# Design review: a minibinder against a DUF86 domain-containing protein from Ottowia oryzae

Target sequence: MNFGRPEAYSIAPTAHILQKARDALAREDFDAAVIWSATAVEVAYVNKRIELEALDPDEGLSMVEVIKGRQELLEKIKTLAKLAGTNVGRCRHWQDLEPALNWRNRVIHRGTSVVPQTARQVLDTAEGVCEFIHGLQRPAQPANPAPATDPGGA

Starting minibinder, 68 residues: MDLENMTPEEIADKYLSIEIASLYEILLAMGVSDKKFKKLLKEAIEYGDINEQSAEIMQYLFNLEMAQ

The predicted pose of the binder on its target:
């Protein structure tokens, strides 16, 4: 589903963001580590949803819908897992995701400083959830598809 | 602003708040066309979610990403 994007642009968008979170943690910028960790989950979700639902990203989205979608991320990931024939019970750290997103919101809206242990927990959570999302695939389709219907050789 | 001598990462670090840089990464992951990206930025300005300077930086970064 490359809408004219370079291949590198589509290859590991989440890994790039998780590295930003790790770098922030290493420099003891715990607030930034939380924000990048949450961003990685959001990026993983958006990328995987487009893949699994074969969406046209240009269709119908507004900035309000983009921002609101960030607030409903838990339910969106549950739905995506169901689409892939699995469930979030298989997701490492699933129980920790809602607390992690709450910390992101506190940092953004209230400037609340995050202690080191919280930042590490949020990053670990994001890595587990991103790993789960990355592994989602549509339910099995025929591995040896029937010969394509021939529309008259055109 | 002398953006030509800076990496995309340096530009984002210097000119975008981390909240706006996070939003940029999400929009980039959506894979929208340039036309849609411009429309989304315009809406974000209208709703007060970003200012015009941030939108200009985001557009510059987007153009760099798409220029291949």
């Amino acid at each position: 589903m490359n809408f004219g994007r370079p291949e590198a642009y589509s290859i590991a968008p989440t890994a790039h963001i998780l590295q930003k979170a790790r770098d922030a943690l290493a420099r003891e910028d715990f607030d930034a580590a939380v924000i990048w960790s949450a961003t990685a989950v959001e990026v993983a979700y958006v990328n995987k949803r487009i893949e699994l639902e074969a969406l046209d990203p240009d269709e119908g989205l507004s900035m309000v819908e983009v921002i609101k979608g960030r607030q409903e991320l838990l339910e969106k990931i549950k739905t995506l897992a169901k689409l892939a024939g699995t469930n979030v019970g298989r997701c490492r750290h699933w129980q920790d995701l809602e607390p992690a997103l709450n910390w992101r919101n506190r940092v953004i809206h209230r400037g609340t400083s995050v202690v080191p242990q919280t930042a590490r927990q949020v990053l670990d959570t994001a890595e587990g959830v991103c790993e789960f999302i990355h592994g989602l695939q549509r339910p099995a389709q025929p591995a040896n598809p029937a010969p394509a219907t021939d529309p008259g050789g055109a | 602003m002398d953006l030509e001598n800076m990496t995309p990462e340096e530009i984002a670090d210097k000119y975008l708040s981390i909240e706006i840089a996070s939003l940029y990464e999400i929009l980039l992951a959506m894979g929208v066309s340039d036309k849609k990206f411009k429309k989304l930025l315009k809406e974000a300005i209208e709703y007060g979610d970003i200012n015009e300077q941030s939108a200009e930086i985001m557009q510059y970064l987007f153009n760099l990403e798409m220029a291949q």

All structures and binding outcomes described here came from computation, and none was measured.

The site had two adjoining parts. Binder helix 2 lay along a helical surface of the target, with Ile18, Ala21 and Glu25 around target Trp36, Ile26 against target Glu42 and Arg70, and Ala29 against target Val43. The binder's next loop and helix 3 followed the target from Pro57 to Ile67, with binder Leu40, Glu43 and Ala44 gathered around target Met63.

Each candidate added two binder substitutions to the working design, the best one so far, and was judged against it. An outcome therefore belonged to the pair.

## Helix 2 and the neighbouring face of helix 3

In silico, the affinity of the E25F and S33G candidate fell far below that of the starting design. Binder Glu25 had rested against target Ile17 and Trp36, while loop residue Ser33 hydrogen-bonded to target Asp58 through both backbone and side chain. The candidate could not be placed reliably, so crowding by the phenyl ring and loss of the serine hydroxyl were only possible explanations.

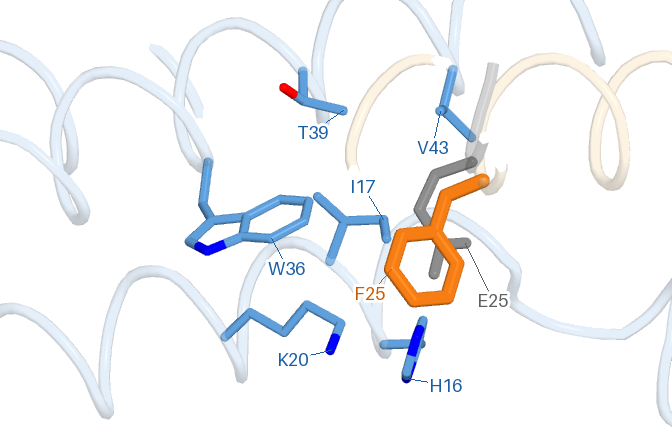
E25F laid onto the earlier pose, with the old side chain gray, the new one orange, and target residues, including Ile17, Lys20 and Trp36, blue. Each close-up shows one of several predicted models, with close polar atoms joined by dashes; some don't hold up in repeat predictions, and the text doesn't count them.

With E43P and Y47N built in, the binder was predicted to be a much looser partner. In helix 3, Glu43 had touched target Met63 and hydrogen-bonded to its backbone, and Tyr47 had covered target Val64. The binder now adopted a different pose, where Pro43 made no lasting contact and Asn47 met target Arg27. Proline may have disturbed the helix, and asparagine offered little of tyrosine's packing surface.

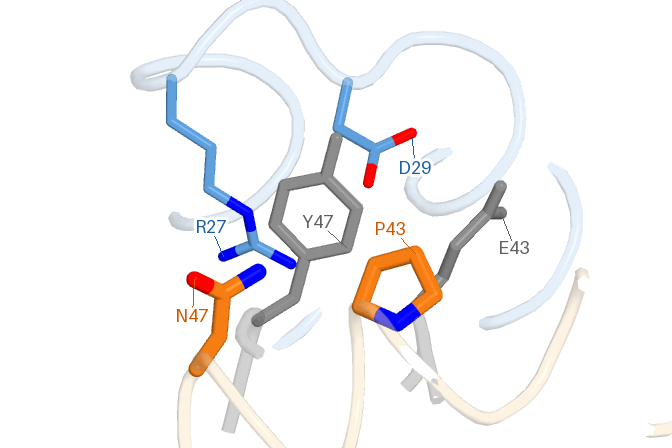
E43P and Y47N near target Arg27 and Asp29, with the old binder laid onto the new pose.

I26W with L28I was a probable impairment of modelled binding. Binder Trp26 kept the isoleucine's contacts with target Glu42 and Arg70 and also reached Val46, Val66 and Gly69. However, binder position 28 lost target Tyr9, and binder Leu27 and Asp49 let go of target Met63 and Ile67, respectively. The large indole may have gained its contacts at the expense of the surrounding fit.

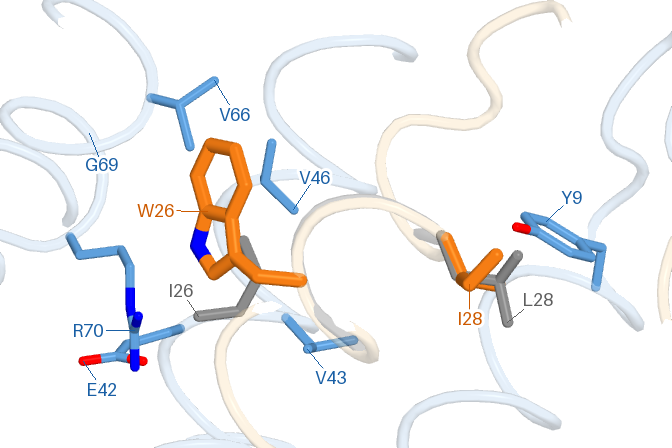
I26W and L28I with target Tyr9, Glu42, Val46, Val66 and Arg70.

Computed affinity dropped sharply with I18F and L40V. Binder Phe18 still met target Ala32 and Ile35 but no longer Trp36, and the shorter Val40 kept target Met63 but lost Ser62. Binder Glu43 also lost its hydrogen bond to target Met63, and binder Ala44 its contact there. Both parts of the site were affected, although each substitution preserved hydrophobic character.

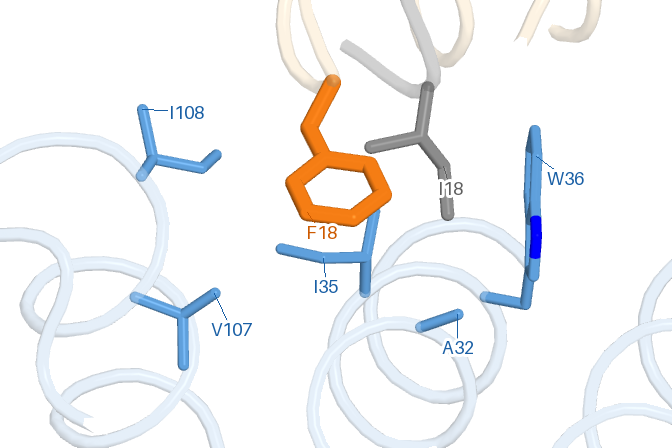
I18F beside target Ala32, Ile35 and Trp36.

Given I26D and Q68F, the binder was expected to hold the target far more loosely. No dependable pose emerged. The binder's terminal Gln68 had made no regular contact, whereas Ile26 had lain against target Glu42 and Arg70. Aspartate there would remove nonpolar surface and bury a charge near that glutamate, a plausible cost even with the arginine nearby.

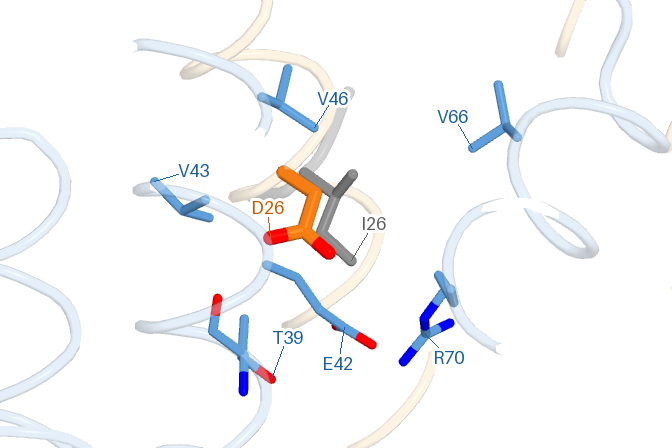
I26D laid onto the earlier pose, among target Glu42, Val43, Val46 and Arg70.

For E9F with L40R, the prediction was a severe impairment, again without a trustworthy pose. Glu9, in binder helix 1, had only grazed target Lys20, while binder Leu40 had fitted against target Ser62 and Met63. A long, charged arginine may have been a poor match for the space leucine had filled.

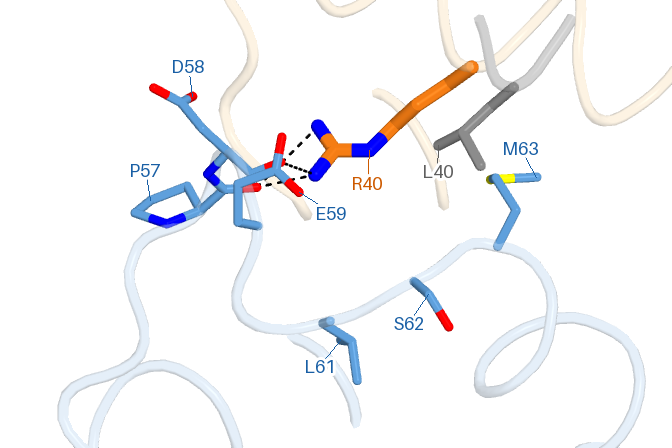
L40R beside target Asp58, Leu61, Ser62 and Met63.

## The surface around target Tyr9 and Val43

In silico, the E19Q and L28M candidate's affinity was on par with the working design. Binder Gln19 lay against target Ile108 as glutamate had, suggesting that this contact did not need a charge. Binder Met28 lost target Tyr9. Elsewhere, gains such as a salt bridge from binder Asp49 to target Lys68 accompanied losses of packing, and the pair was not kept.

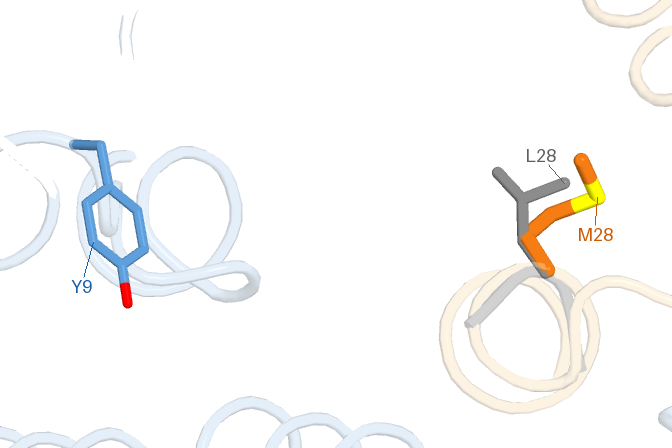
L28M with target Tyr9.

Introducing E9K and A29G made the binder a looser partner in the prediction. Binder Lys9 had no consistent contact with the target. Binder Gly29 formed a backbone hydrogen bond to target Asn47 but gave up alanine's contact with Val43, and binder Ser22 lost its hydrogen bond to target Arg70. Glycine may have cost both packing and helix stability.

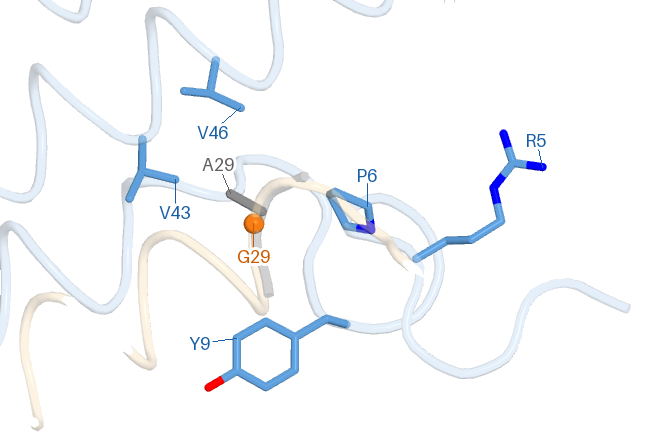
A29G near target Tyr9, Val43 and Val46.

A29F with L40A came out as a large impairment of predicted binding. With no reliable pose, the cause could only be inferred: phenylalanine may have been too bulky where binder Ala29 had met target Val43, while alanine at binder position 40 removed most of the side chain facing target Ser62 and Met63. The starting sequence remained the working design.

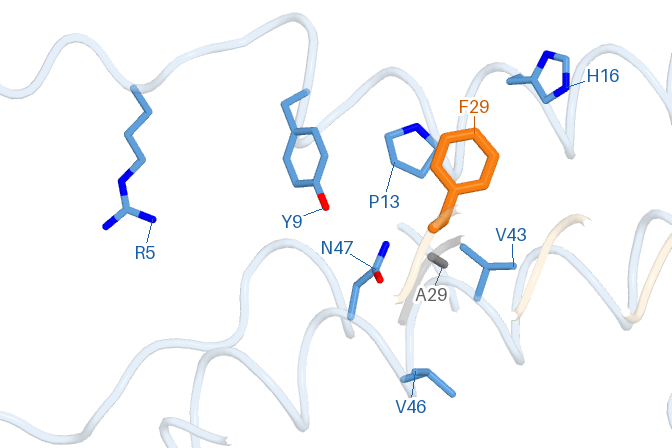
A29F among target Tyr9, Pro13, Val43 and Asn47.

## Helix 2 between target Trp36 and Met63

Computed affinity improved with I18L and L27I, and this candidate became the working design. Binder Leu18 touched the same target residues as isoleucine had: Ala32, Ile35 and Trp36. Binder Ile27 did not retain leucine's contacts with target Met63 and Val66, and binder Glu43 lost its hydrogen bond to the Met63 backbone. Different branching may have eased the fit, but the contacts did not explain the gain.

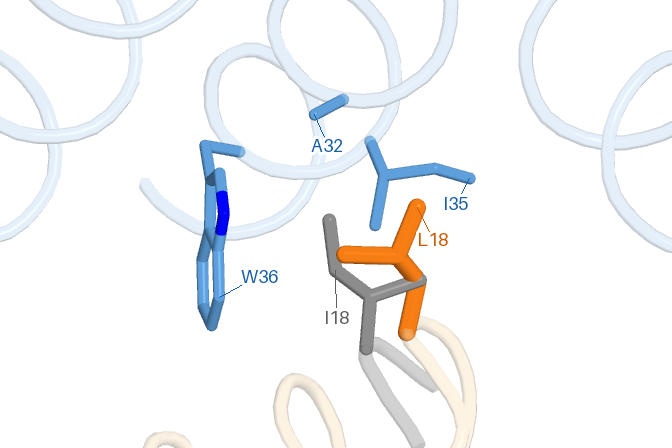
I18L against target Ala32, Ile35 and Trp36.

With E19I and L28Q added, the target was predicted to find the binder a far looser partner. Binder Ile19 only brushed target Ile108, where glutamate had made fuller contact. Binder Leu28 was no longer steadily engaged in the working design, and neither was its replacement. The pose shifted, and new hydrogen bonds, from binder Tyr15 to target Asp31 and binder Glu25 to target His16, apparently did not compensate.

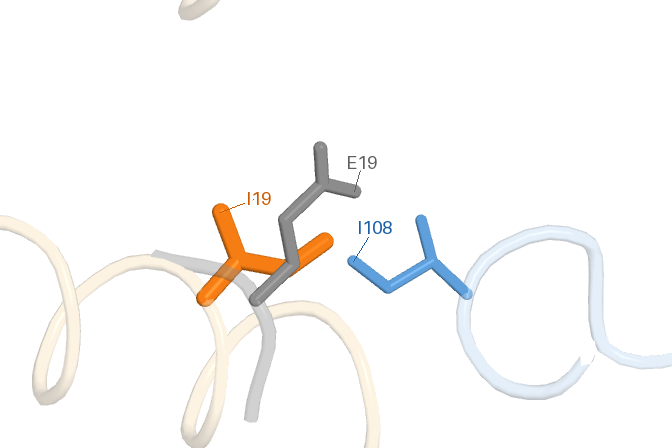
E19I beside target Ile108.

L18I with L23F was a probable setback for modelled binding. Restoring isoleucine at binder position 18 left its target neighbours unchanged. Binder Leu23 had only skimmed target Arg70, whereas Phe23 reached target Met63 and Val66. Added hydrophobic contact was thus no guarantee of improvement, and the reversion, the bulkier ring or both could have been responsible.

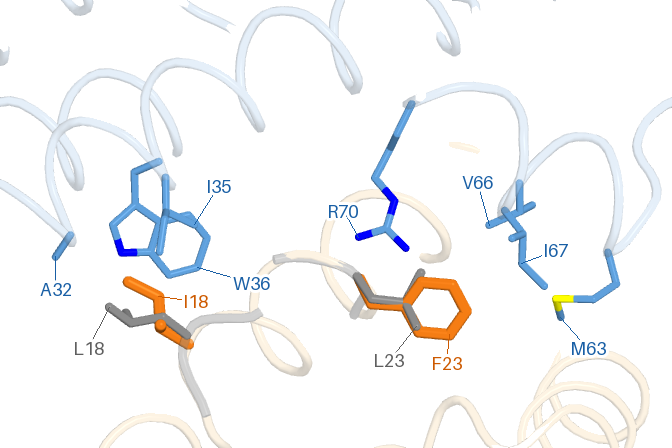
L18I and L23F with target Ile35, Trp36, Met63, Val66 and Arg70.

## The rim near target Ile67 and Asn47

In silico, E9R with D49A left affinity about level with the working design. Binder Arg9 formed a salt bridge with target Asp23 but also approached the like charge of Lys20. Binder Asp49, a loop residue paired with target Lys68 in the working design, became an alanine that scarcely reached target Ile67. These electrostatic changes may have offset one another, or simply mattered little.

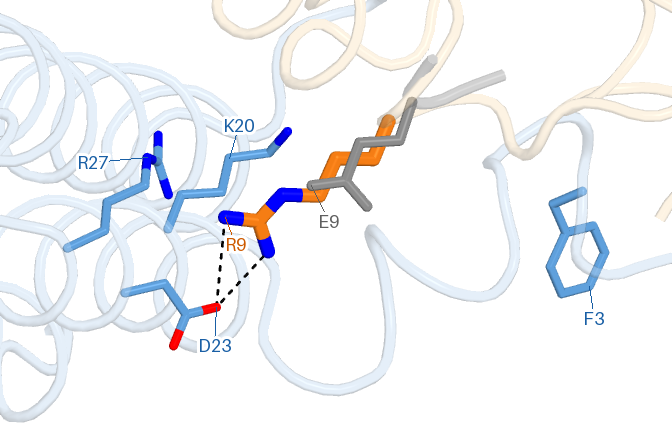
E9R near target Lys20, Asp23 and Arg27.

Carrying D49E and M66A, the binder was expected to be an essentially unchanged partner. Binder Glu49 lay against target Ile67 in place of the salt bridge to Lys68, and binder Glu43 regained its hydrogen bond to target Met63. Position 66 in binder helix 4 made no persistent contact as either methionine or alanine.

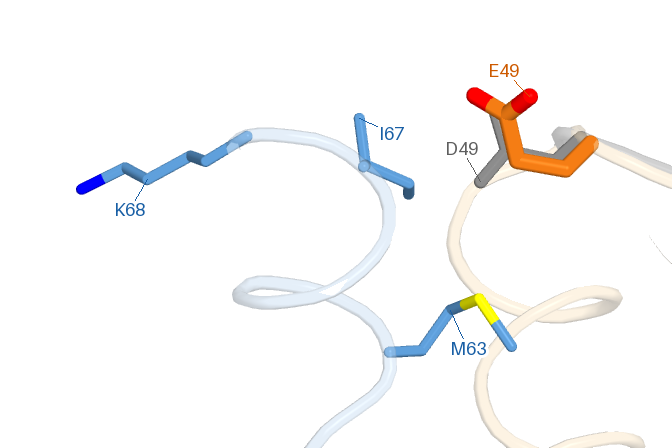
D49E with target Met63, Ile67 and Lys68.

L28F with E43T was a probable wash in the prediction and, like the preceding two pairs, was not carried forward. Binder Phe28 found no stable contact despite its size. Binder Thr43 still touched target Met63, suggesting that a shorter side chain could serve there, and the backbone of binder Ala29 gained a hydrogen bond to target Asn47.

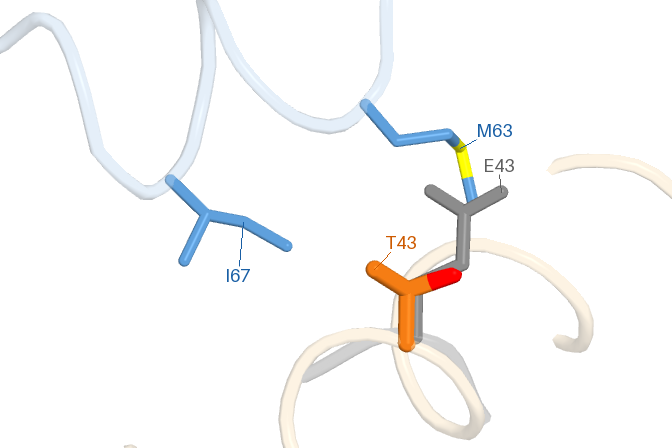
E43T beside target Met63 and Ile67.

Modelled affinity rose with A29S and D49L, and both joined the working design. Binder Ser29 kept alanine's contact with target Val43, added Pro13 and hydrogen-bonded to Asn47. Binder Leu49 traded the salt bridge with target Lys68 for nonpolar contact with Met63 and Ile67. Binder Leu23 also reached target Met63, and binder Met30 reached target Ile50. Serine seemed to supply a polar group within a tight space and leucine to cover a hydrophobic patch, though their contributions could not be separated.

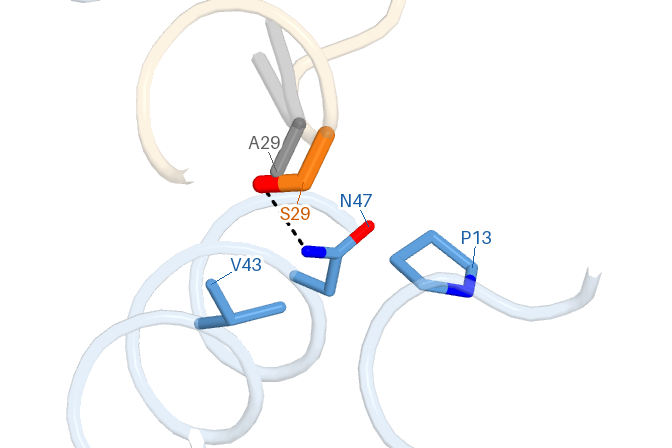
A29S with target Pro13, Val43 and Asn47.

## The target's Pro57 to Ser62 loop and the Trp36 patch

With E9D and L40V engineered in, the binder was predicted to be a looser partner. Binder Asp9 gained a salt bridge to target Lys20, but Val40 again lost target Ser62. Binder Met30 also withdrew from target Val46 and Ile50. Both candidates containing L40V lost the hydrogen bond from binder Glu43 to target Met63, suggesting that leucine's reach helped seat helix 3.

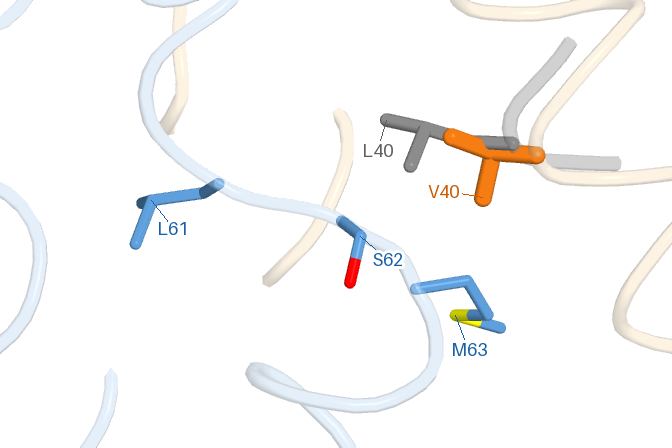
L40V against target Leu61, Ser62 and Met63.

E25W with K36N was a probable impairment of computed binding. Binder Trp25 kept target Ile17 and Trp36 and added Lys20. Binder Asn36 still touched target Asp58 but hydrogen-bonded to the backbone of Pro57, where the longer lysine had reached that of Leu61. Binder Ser29 lost its bond to target Asn47, so either substitution may have subtly altered how helix 2 sat.

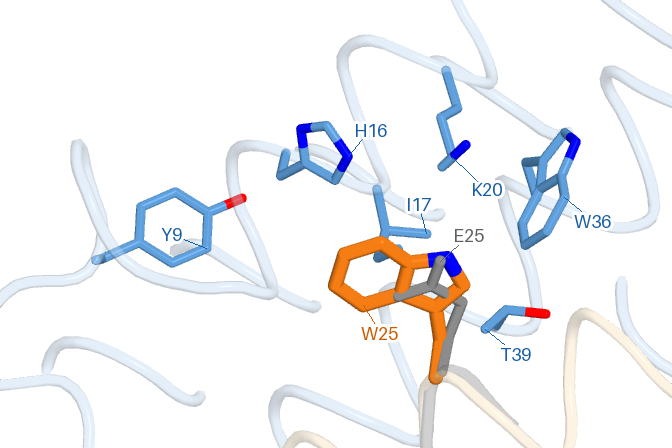
E25W among target His16, Ile17, Lys20 and Trp36.

In silico, the L18K and S33N candidate roughly matched the affinity of the working design, which was retained. Binder Lys18 touched target Ile35 but lost Ala32 and Trp36. Binder Asn33 preserved the backbone and side-chain hydrogen bonding to target Asp58 and added packing against it. That gain may have balanced the loss, or position 18 may have been more tolerant than its hydrophobic neighbours implied.

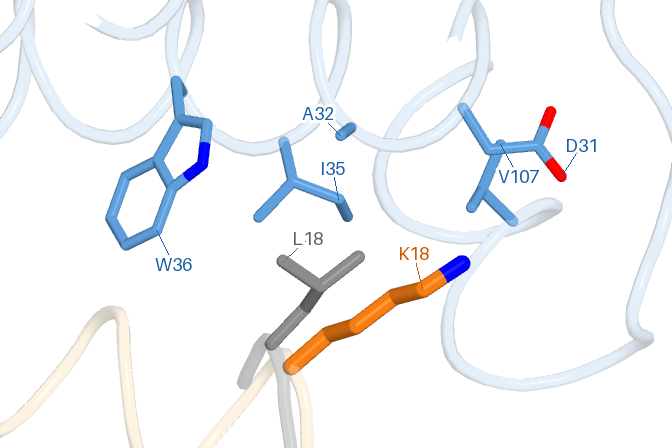
L18K near target Asp31, Ala32, Ile35 and Trp36.

## The interface as a whole

The best design carried I18L, L27I, A29S and D49L. It was predicted to bind far better than the start, with a confidently modelled interface. In this complex binder Ile27 did touch target Met63, although that contact had not been steady when it was introduced.

Final sequence: MDLENMTPEEIADKYLSLEIASLYEIILSMGVSDKKFKKLLKEAIEYGLINEQSAEIMQYLFNLEMAQ

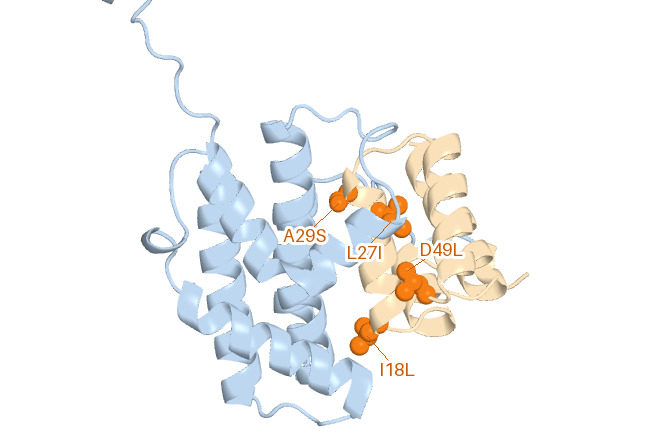
The whole final complex, with the target pale blue, the binder pale orange and side chains that differ from the start as orange spheres.

Along binder helix 2, the predictions favored moderately sized side chains: leucine at 18 and glutamate at 25 around target Trp36, isoleucine at 26 against target Glu42 and Arg70, and a small hydrogen-bonding serine at 29 between target Val43 and Asn47. Binder Ser22, bonded to target Thr39 and Arg70, and binder Met30, in a hydrophobic cluster with target Val46, Ile50, Leu61 and Val66, also carried the interface but were never varied.

On the other side, they favored aliphatic cover for target Met63 from binder Leu23, Ile27, Leu40 and Leu49, with polar residues at 33 and 36 bonding to the target loop. Every candidate that replaced Leu40 fared worse, while salt bridges from binder position 9 brought no net gain. With the caveat that all substitutions came in pairs, the predictions argued against aromatic bulk at binder positions 18, 23, 25, 26 and 29, charge at 26 or 40, glycine at 29 or 33, and proline in helix 3.